The target is the large ribosomal subunit protein uL18 from an unclassified Candidatus Saccharibacteria, possibly just one domain of it. The binder is an antibody Fv, numbered sequentially along each chain.

Target sequence: MSVTSRLARTKQQIRGDGNRPRLSVTISNAHVYAQIIDDRVGHTLVFSSSSAAGVTGSMSEKAQWVGSDIAQKAREADVARVIFDRRSRKFHGRVAAFAQAAREHGLEF

Starting design: VH: EVQLLESGGGLVQPGGSLRLSCAASGFTFENHKMSWVRQAPGKGLEWVSAITAVRDITYYADSVKGRFTISRDNSKNTLYLQMNSLRDEDTAVYYCAKTDDDGGIYVMGDWGQGTLVTVSS VL: DIQMTQSPSSLSASVGDRVTITCQASQDVYDFLNWYQQRPGKAPKLLIFEADNLLTGVPSRFSGSGSGTDFTFTISSLQPEDIATYYCQQDGYRRHTFGQGTKLEIK

The two are predicted to dock like this:
């Protein structure tokens, strides 16, 4: 009797648009950007950019920085839980670095 | 089987201090957010504090902030609550709870049986 | 902190009755609303998470619904073992809060 098996969502519980704040990451060849969006009201709640912050280093280092930064800003804005938008299939290692850093800094998804 | 065993409760005078412990087994302790929830006799549940699995980020209810400190020792699979400047309204059964983290689900799915703290003069 | 207000504070019902408990949040908690059962002398037990997801092993007579600020918990046909206090709890923010509880008794 596993605790984890007790918590499985049913297929009919799939949420409609805007049920939760949405974490979105965009990765270009040179920079990483992230935002948390409340689709119910059409607002960006928090935003982070390696370009705007002048972050240097490898793209994985930029992804880590943006992940930690968006999670810290989320704490300041009292945003704790999000749905992670994984639409980008490119740069899988960079997306993983971003997500791991965000989770380590307290964002829950 | 998940087990959470609270200890350290007892009788203490107002202004005193007490440290609660929660011994955990049956899961990978360091991977889970842990919480304290209390219940005054005959009253409802009150969330007290939580600590994250990574980086030990801590959160507190306003009623205890500045007086209580949550901590964890992952090498001993133990959660702690240091309670200082205790007041009569801190009298409660204190529960330790494990947060499940499967598939983005973050809920207090497993609870200990609690330890009683009585603050009285 | 977000206030969670349950109604009613207590109720009595007969075996087989439909029981409805409501929970209202002072601000939007999305669908991050859980329901707990606490039988006398026992630790709380999670029944429903994320407003309407029943834990595996929880009887199907229990259900939940709602989003935003207004939530409902239903027992479709009350059984004697359902004597308990029921709590809603939001976990959409870093500081969690519980409702004050609803004590359910059998007539």
């Amino acid at each position: 009797m596993s605790v984890t098996s007790r918590l499985a969502r049913t297929k009919q519980q799939i949420r409609g648009d805007g049920n939760r704040p949405r974490l979105s990451v965009t990765i270009s060849n040179a920079h990483v950007y992230a935002q948390i969006i409340d689709d119910r009201v059409g607002h960006t709640l928090v935003f982070s950019s390696s370009s705007a912050a002048g972050v240097t280093g490898s793209m994985s280092e930029k992804a880590q920085w943006v992940g930690s930064d968006i999670a810290q800003k989320a704490r300041e804005a009292d945003v704790a839980r999000v749905i992670f938008d994984r639409r980008s299939r490119k740069f899988h290692g960079r997306v993983a670095a971003f997500a791991q850093a965000a989770r380590e800094h307290g964002l829950e998804f | 089987e998940v087990q959470l065993l609270e200890s350290g409760g007892g009788l203490v005078q107002p202004g005193g201090s007490l440290r609660l412990s929660c011994a955990a087994s049956g899961f990978t302790f360091e991977n889970h957010k842990m919480s304290w929830v209390r219940q005054a006799p005959g009253k409802g549940l009150e969330w007290v504090s939580a600590i994250t699995a990574v980086r030990d980020i801590t959160y507190y209810a306003d009623s205890v902030k500045g007086r209580f400190t949550i901590s964890r020792d992952n090498s001993k699979n133990t959660l702690y609550l240091q309670m200082n400047s205790l007041r009569d309204e801190d009298t409660a059964v204190y529960y330790c709870a494990k947060t499940d983290d499967d598939g983005g689900i973050y809920v207090m799915g497993d609870w200990g049986q609690g330890t009683l703290v009585t603050v009285s003069s | 902190d977000i206030q969670m207000t349950q109604s009613p504070s207590s109720l009595s019902a007969s075996v087989g009755d439909r029981v409805t408990i409501t929970c209202q949040a002072s601000q939007d908690v999305y669908d991050f609303l859980n329901w707990y059962q606490q039988r006398p002398g026992k630790a709380p037990k999670l029944l429903i998470f994320e407003a309407d997801n029943l834990l595996t092993g929880v009887p199907s007579r229990f259900s939940g619904s709602g989003s935003g600020t207004d939530f409902t918990f239903t027992i479709s046909s009350l059984q004697p073992e359902d004597i308990a206090t029921y709590y809603c709890q939001q976990d959409g923010y870093r500081r969690h809060t519980f409702g004050q509880g609803t004590k359910l008794e059998i007539k």

The light chain faces an arginine-rich surface, setting acidic and aromatic side chains against target Arg9, Arg15, Arg20, Arg40 and Arg81. CDR-H3 lies along target Leu7, Arg9, Glu108 and Phe109, while CDR-H2 meets helical target residues Glu104 and His105.

Every structure and outcome here is a computational prediction, not a measurement. Each step mutates the best design so far, called the template.

## Step 1

Does heavy I57R enhance affinity over the template?

Result: No, predicted affinity falls sharply. Heavy Ile57, in CDR-H2, rests against target His105, and the arginine variant cannot be placed reliably on the target. A positive charge may be unwelcome so near target Arg75.

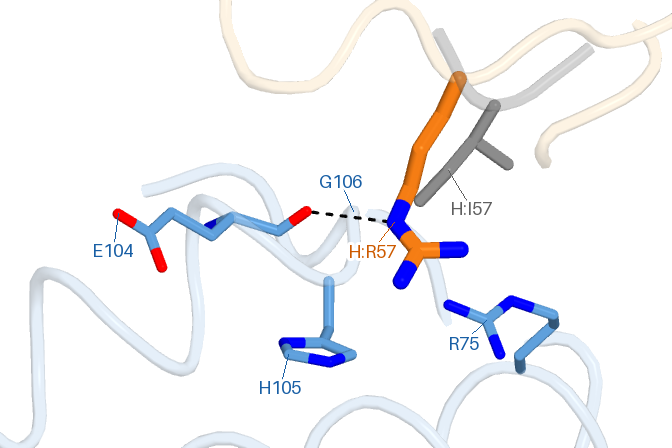
Heavy I57R near target Arg75, Glu104 and His105, with the old side chain gray, the new one orange and target residues blue. Here and below, any dashes link polar atoms that lie close in one sampled model; the discussion ignores those that don't recur across predictions.

## Step 2

Would you keep or drop heavy Y106H with light E50G?

Result: Drop it; modelled binding suffers badly. Heavy Tyr106 (CDR-H3) lies against target Glu108 and Phe109, hydrogen-bonding to the latter's backbone. Light Glu50 (CDR-L2) forms salt bridges with target Arg9, Arg15, Arg20 and Arg81. Histidine shortens the aromatic reach and glycine removes the charge, so either could explain the lack of a dependable pose.

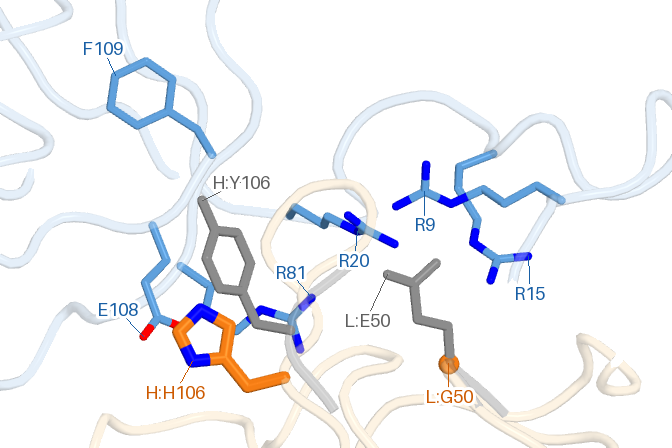
Heavy Y106H and light E50G laid onto the earlier pose, with target Arg9, Arg15, Arg20, Arg81, Glu108 and Phe109.

## Step 3

Which binds more strongly, the template or heavy I57Y with heavy G104D?

Result: The variant is predicted stronger and becomes the template. Heavy Tyr57 contacts and hydrogen-bonds to both target Arg75 and His105, where isoleucine reached only His105. In CDR-H3, heavy Asp104 trades glycine's backbone hydrogen bond to target Arg81 for a salt bridge with target Arg9 and contact with Phe109. Heavy Tyr106 takes over the bond to Arg81, though hydrogen bonds to target Arg9, Arg15 and His105 lapse elsewhere. Both mutations plausibly help, but their shares are unknown.

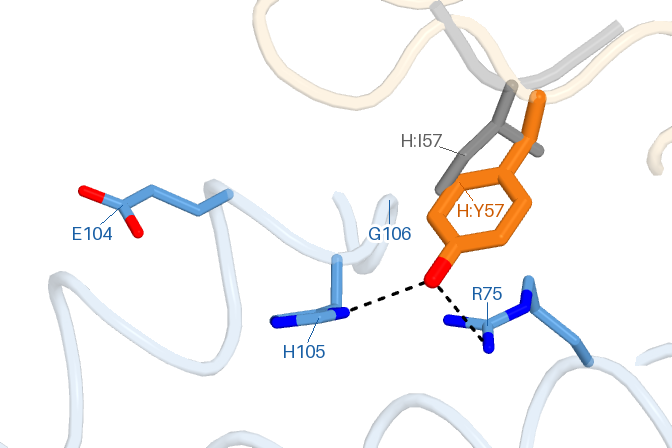
Heavy I57Y beside target Arg75, Glu104 and His105.

## Step 4

Should you worry that heavy Y57V with light L55Q might wreck binding?

Result: Yes, binding is predicted to worsen greatly, and no convincing pose emerges. Valine lacks the ring and hydroxyl that heavy Tyr57 offers target Arg75 and His105. In CDR-L2, polar glutamine replaces light Leu55, a hydrophobic partner for target Arg6 and Leu7. Either loss could be responsible.

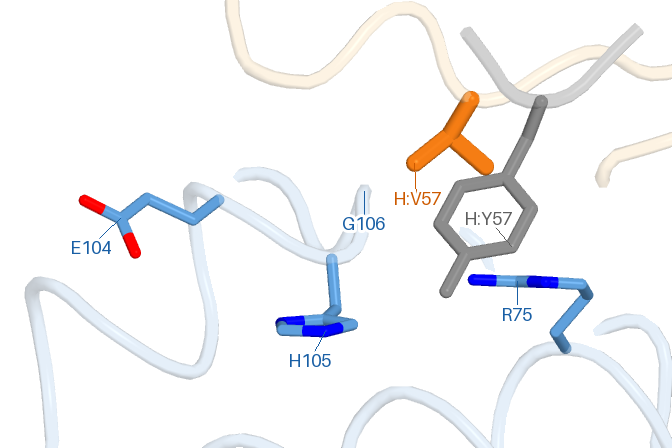
Heavy Y57V near target Arg75, Glu104 and His105.

## Step 5

Is affinity enhanced by light Y30V?

Result: No, computed affinity is greatly diminished. Light Tyr30, in CDR-L1, nestles among target Asn19, Arg20, Pro21 and Arg40. With valine the placement becomes uncertain, suggesting that a short branched side chain cannot span this patch.

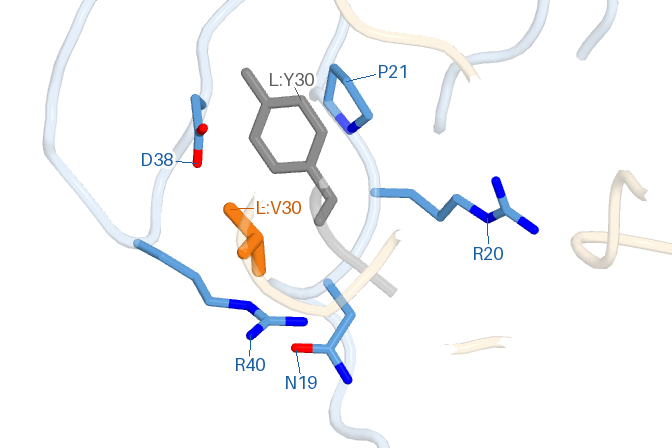
Light Y30V among target Asn19, Arg20, Pro21, Asp38 and Arg40.

## Step 6

Is heavy R55I with light Y30F one to keep or to drop?

Result: Drop it; predicted binding is far weaker, with no settled arrangement. Heavy Arg55 (CDR-H2) lies along target Glu104 and His105 and forms a salt bridge with Glu104, which isoleucine cannot do. Light Phe30 retains the ring but loses the hydroxyl. The two effects cannot be separated.

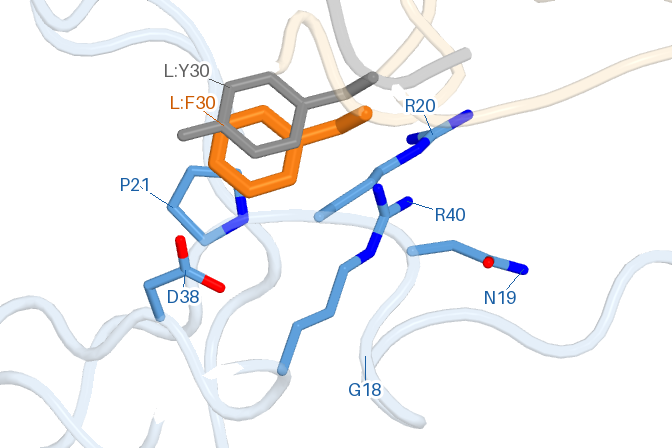
Light Y30F near target Asn19, Arg20, Pro21, Asp38 and Arg40.

## Step 7

Rank light Y30F with light D91W against the template: which binds more strongly?

Result: The template, by a wide predicted margin. Light Asp91, in CDR-L3, pairs with target Arg81, and tryptophan replaces that charge with bulk. The variant finds no trustworthy pose. Since Y30F again has a companion mutation, its own cost remains unknown.

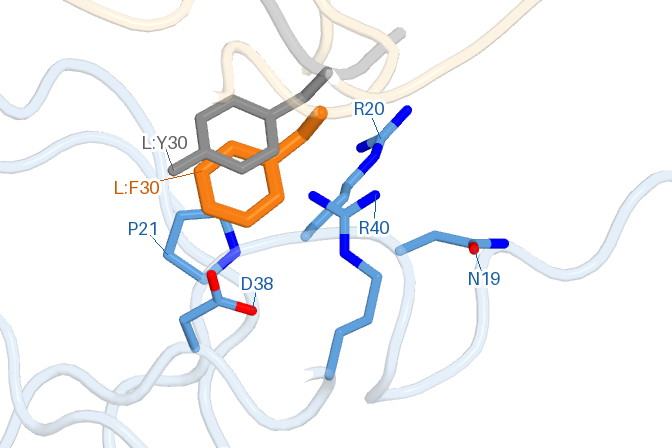
Light Y30F with target Asn19, Arg20, Pro21, Asp38 and Arg40.

## Step 8

Is there reason to fear light D31Y with light D52Q?

Result: No, predicted binding stays about the same, and the template stands. In CDR-L1, light Asp31 gives up salt bridges with target Arg15 and Arg20, but tyrosine leans on target Ile14, Asn19 and Arg20 and hydrogen-bonds to Arg20. In CDR-L2, light Gln52 touches target Ile14 where aspartate hydrogen-bonded to target Gln13. Heavy Asp102 also loses its bond to target Ser5. The new contacts may offset the losses.

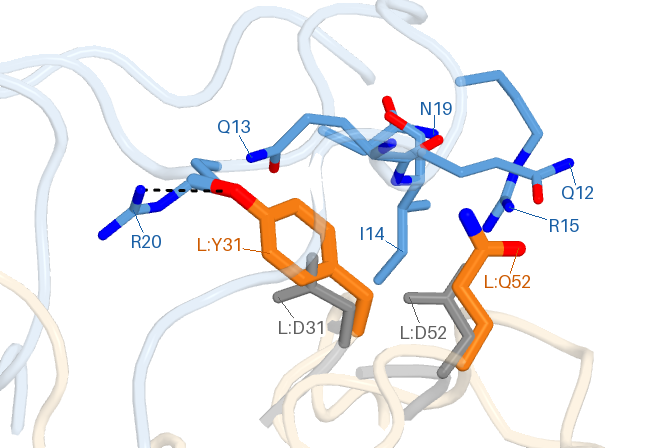
Light D31Y and D52Q near target Gln13, Ile14, Arg15, Asn19 and Arg20.

## Step 9

Does light N53E with light D91W raise affinity?

Result: No, modelled affinity drops steeply and the pose is unresolved. Light Asn53 (CDR-L2) sits against target Arg9, where glutamate would seem a reasonable match. Both variants carrying D91W fare poorly, which casts suspicion on losing the salt bridge to target Arg81, although that mutation is never tested alone.

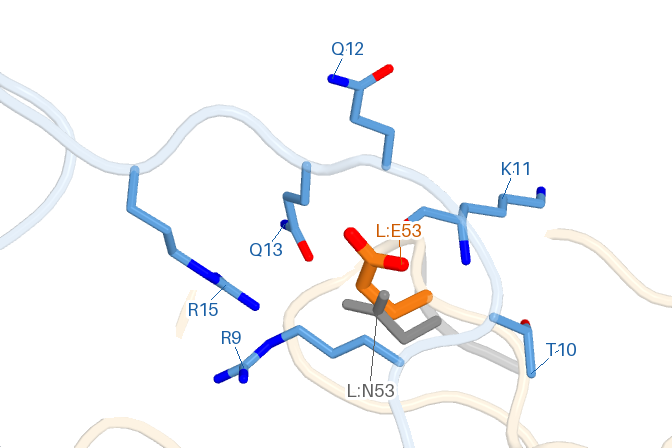
Light N53E laid onto the earlier pose, near target Arg9, Thr10, Gln13 and Arg15.

## Step 10

Would you keep light D31G with light D52S?

Result: Either way; predicted binding hardly shifts, so the template is unchanged. Light Gly31 replaces the salt bridges to target Arg15 and Arg20 with a backbone hydrogen bond to target Asn19. Light Ser52 leaves target Gln13 and only grazes Thr10 and Lys11. Target Arg20 switches its salt bridge from light Glu50 to heavy Asp104, and light Asn53 bonds to target Thr10. Together with step 8, this suggests that both aspartates are replaceable.

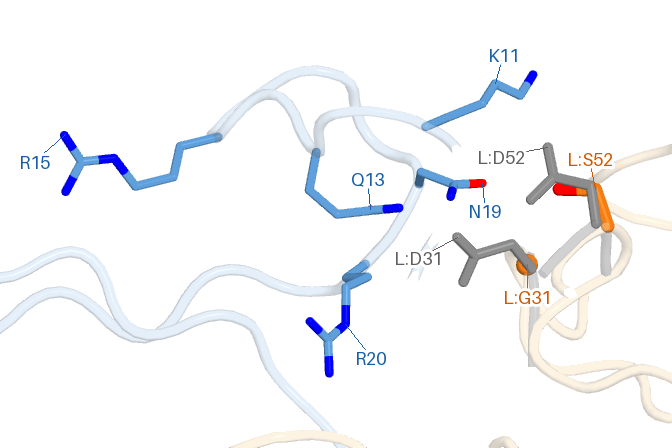
Light D31G and D52S near target Lys11, Gln13, Arg15, Asn19 and Arg20.

## Step 11

Between light R94T and the template, which is the stronger binder?

Result: The variant is computed to be stronger and becomes the template. Light Arg94, in CDR-L3, lies against target Arg75, Asp78 and Ala80. Threonine stays against Asp78 and Ala80 and adds hydrogen bonds to Asp78 through both backbone and side chain. A small polar residue probably fits this loop more closely, and it removes a positive charge near target Arg75. Heavy Tyr59 now meets that arginine, while light Tyr30 loses touch with target Arg40.

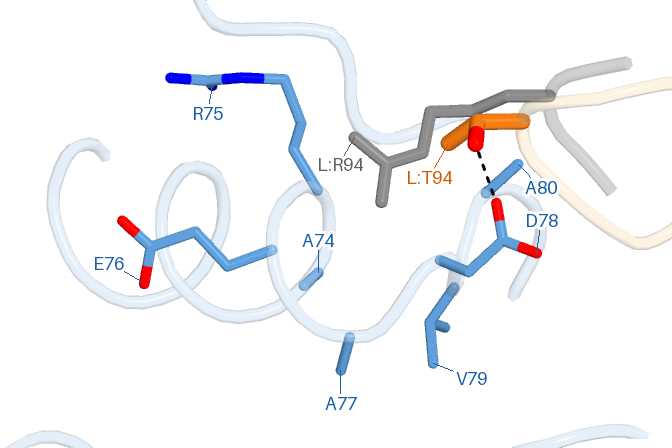
Light R94T beside target Arg75, Asp78, Val79 and Ala80.

## Step 12

Should light E50Q with light L55I worry you?

Result: Yes, binding is expected to be much worse, with no reliable docking. Glutamine keeps the shape of light Glu50 but lacks the charge that pairs with target Arg9, Arg20 and Arg81. Isoleucine alters the branching of light Leu55 against target Arg6. Charge loss, shared with step 2, is the likelier cause, but neither step isolates it.

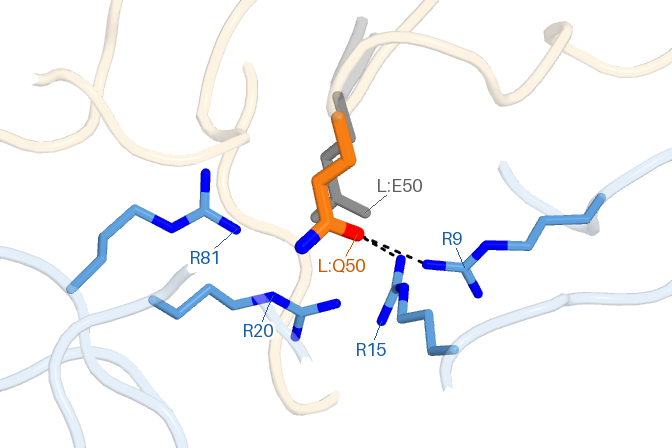
Light E50Q among target Arg9, Arg15, Arg20 and Arg81.

## Step 13

Does heavy D110S with light F32Y show enhanced affinity?

Result: Yes, predicted affinity is enhanced, and this becomes the template. In CDR-H3, heavy Ser110 gives up aspartate's salt bridge with target Arg6 and makes no lasting contact. In CDR-L1, light Tyr32 lies against target Arg20 and Arg81 just as phenylalanine did, and light Tyr30 regains target Arg40. These contacts do not clearly explain the gain or show which mutation supplies it.

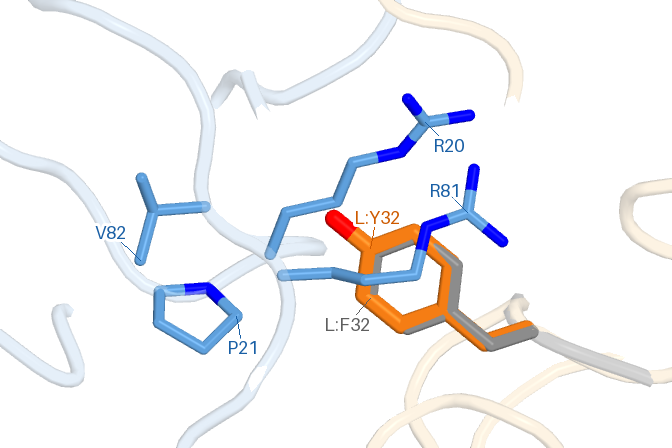
Light F32Y beside target Arg20, Pro21 and Arg81.

## Step 14

Keep or drop heavy D104F with light Y32M?

Result: Drop it; computed binding suffers severely and the placement is doubtful. Phenylalanine cannot reproduce heavy Asp104's salt bridge with target Arg9, and it may crowd target Phe109. Methionine removes the light Tyr32 ring, a good partner for the flat charged ends of target Arg20 and Arg81. Either change could be to blame.

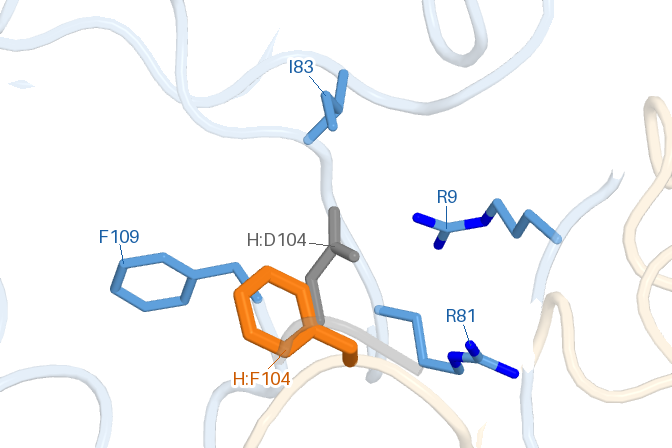
Heavy D104F laid onto the earlier pose, near target Arg9, Arg81, Ile83 and Phe109.

## Step 15

How does light Y30E rank against the template?

Result: The template is predicted to bind far more strongly. Light Tyr30 now hydrogen-bonds to target Asp38 as well as touching target Asn19, Arg20, Pro21 and Arg40. Despite the nearby arginines, glutamate yields no credible pose. Like valine it lacks the ring, and it may also repel Asp38.

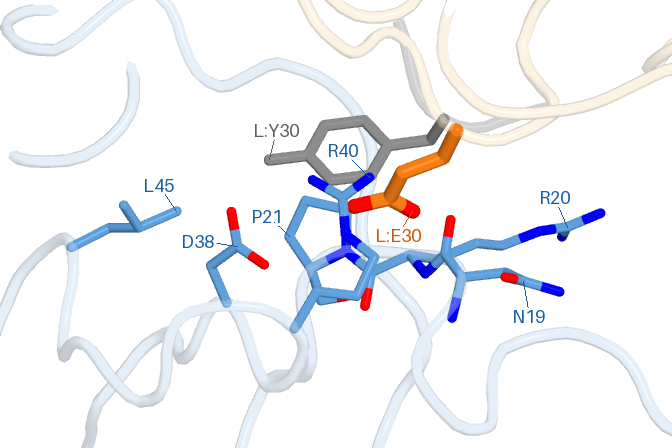
Light Y30E laid onto the earlier pose, among target Asn19, Arg20, Pro21, Asp38 and Arg40.

## Step 16

Might heavy Y59L with heavy Y106N harm binding?

Result: Yes, modelled binding worsens markedly, leaving no clear pose. Heavy Tyr59 (CDR-H2) only brushes target Arg75, whereas heavy Tyr106 covers target Glu108 and Phe109 and hydrogen-bonds to target Phe109 and Arg81. Shortening Tyr106 seems the bigger loss, consistent with step 2, although both steps include a second mutation.

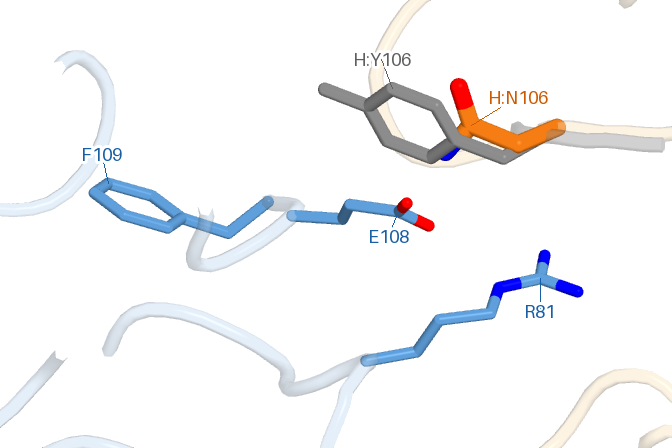
Heavy Y106N near target Arg81, Glu108 and Phe109.

## Step 17

Does heavy K33N improve affinity over the template?

Result: No, predicted affinity is much diminished. Heavy Lys33, in CDR-H1, forms a salt bridge with target Glu108. Asparagine is shorter and neutral, and the variant cannot be positioned with any certainty, suggesting that this charge pair anchors the heavy chain.

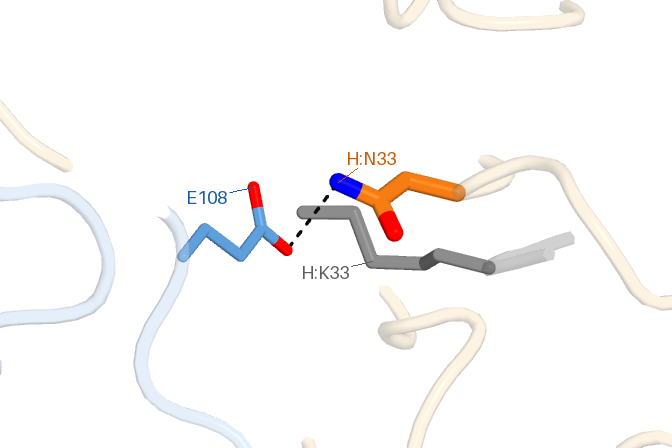
Heavy K33N near target Glu108.

## The overall best design

The template from step 13 is best, carrying heavy I57Y, G104D and D110S with light F32Y and R94T. It is predicted to bind far better than the starting design, with a confidently modelled interface.

Final design: VH: EVQLLESGGGLVQPGGSLRLSCAASGFTFENHKMSWVRQAPGKGLEWVSAITAVRDYTYYADSVKGRFTISRDNSKNTLYLQMNSLRDEDTAVYYCAKTDDDGDIYVMGSWGQGTLVTVSS VL: DIQMTQSPSSLSASVGDRVTITCQASQDVYDYLNWYQQRPGKAPKLLIFEADNLLTGVPSRFSGSGSGTDFTFTISSLQPEDIATYYCQQDGYTRHTFGQGTKLEIK

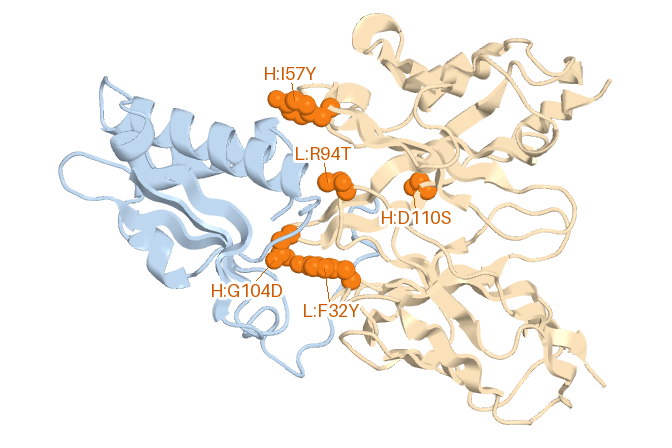
The whole final complex, with the target pale blue, the binder pale orange and side chains that differ from the start as orange spheres.

## What this target wants

The clearest lessons come from single mutations. The predictions favor lysine at heavy 33 for target Glu108, tyrosine at light 30 for the patch around target Pro21, and threonine over arginine at light 94 for target Asp78. They disfavor asparagine at heavy 33, valine or glutamate at light 30, and arginine at heavy 57.

Paired mutations give less certain guidance. The predictions favor acids at light 50, light 91 and heavy 104, facing target Arg9, Arg20 and Arg81, with an aromatic ring alongside at light 32. They also favor tyrosine at heavy 57 for target Arg75 and His105, tyrosine at heavy 106 for target Glu108 and Phe109, arginine at heavy 55 for target Glu104, and leucine at light 55 for target Arg6 and Leu7.

Not every charge appears necessary, since the aspartates at light 31, light 52 and heavy 110 can be replaced in the combinations tried. Overall, the predictions favor keeping the central charge pairs and aromatic contacts, and avoiding neutral replacements for the former or smaller ones for the latter.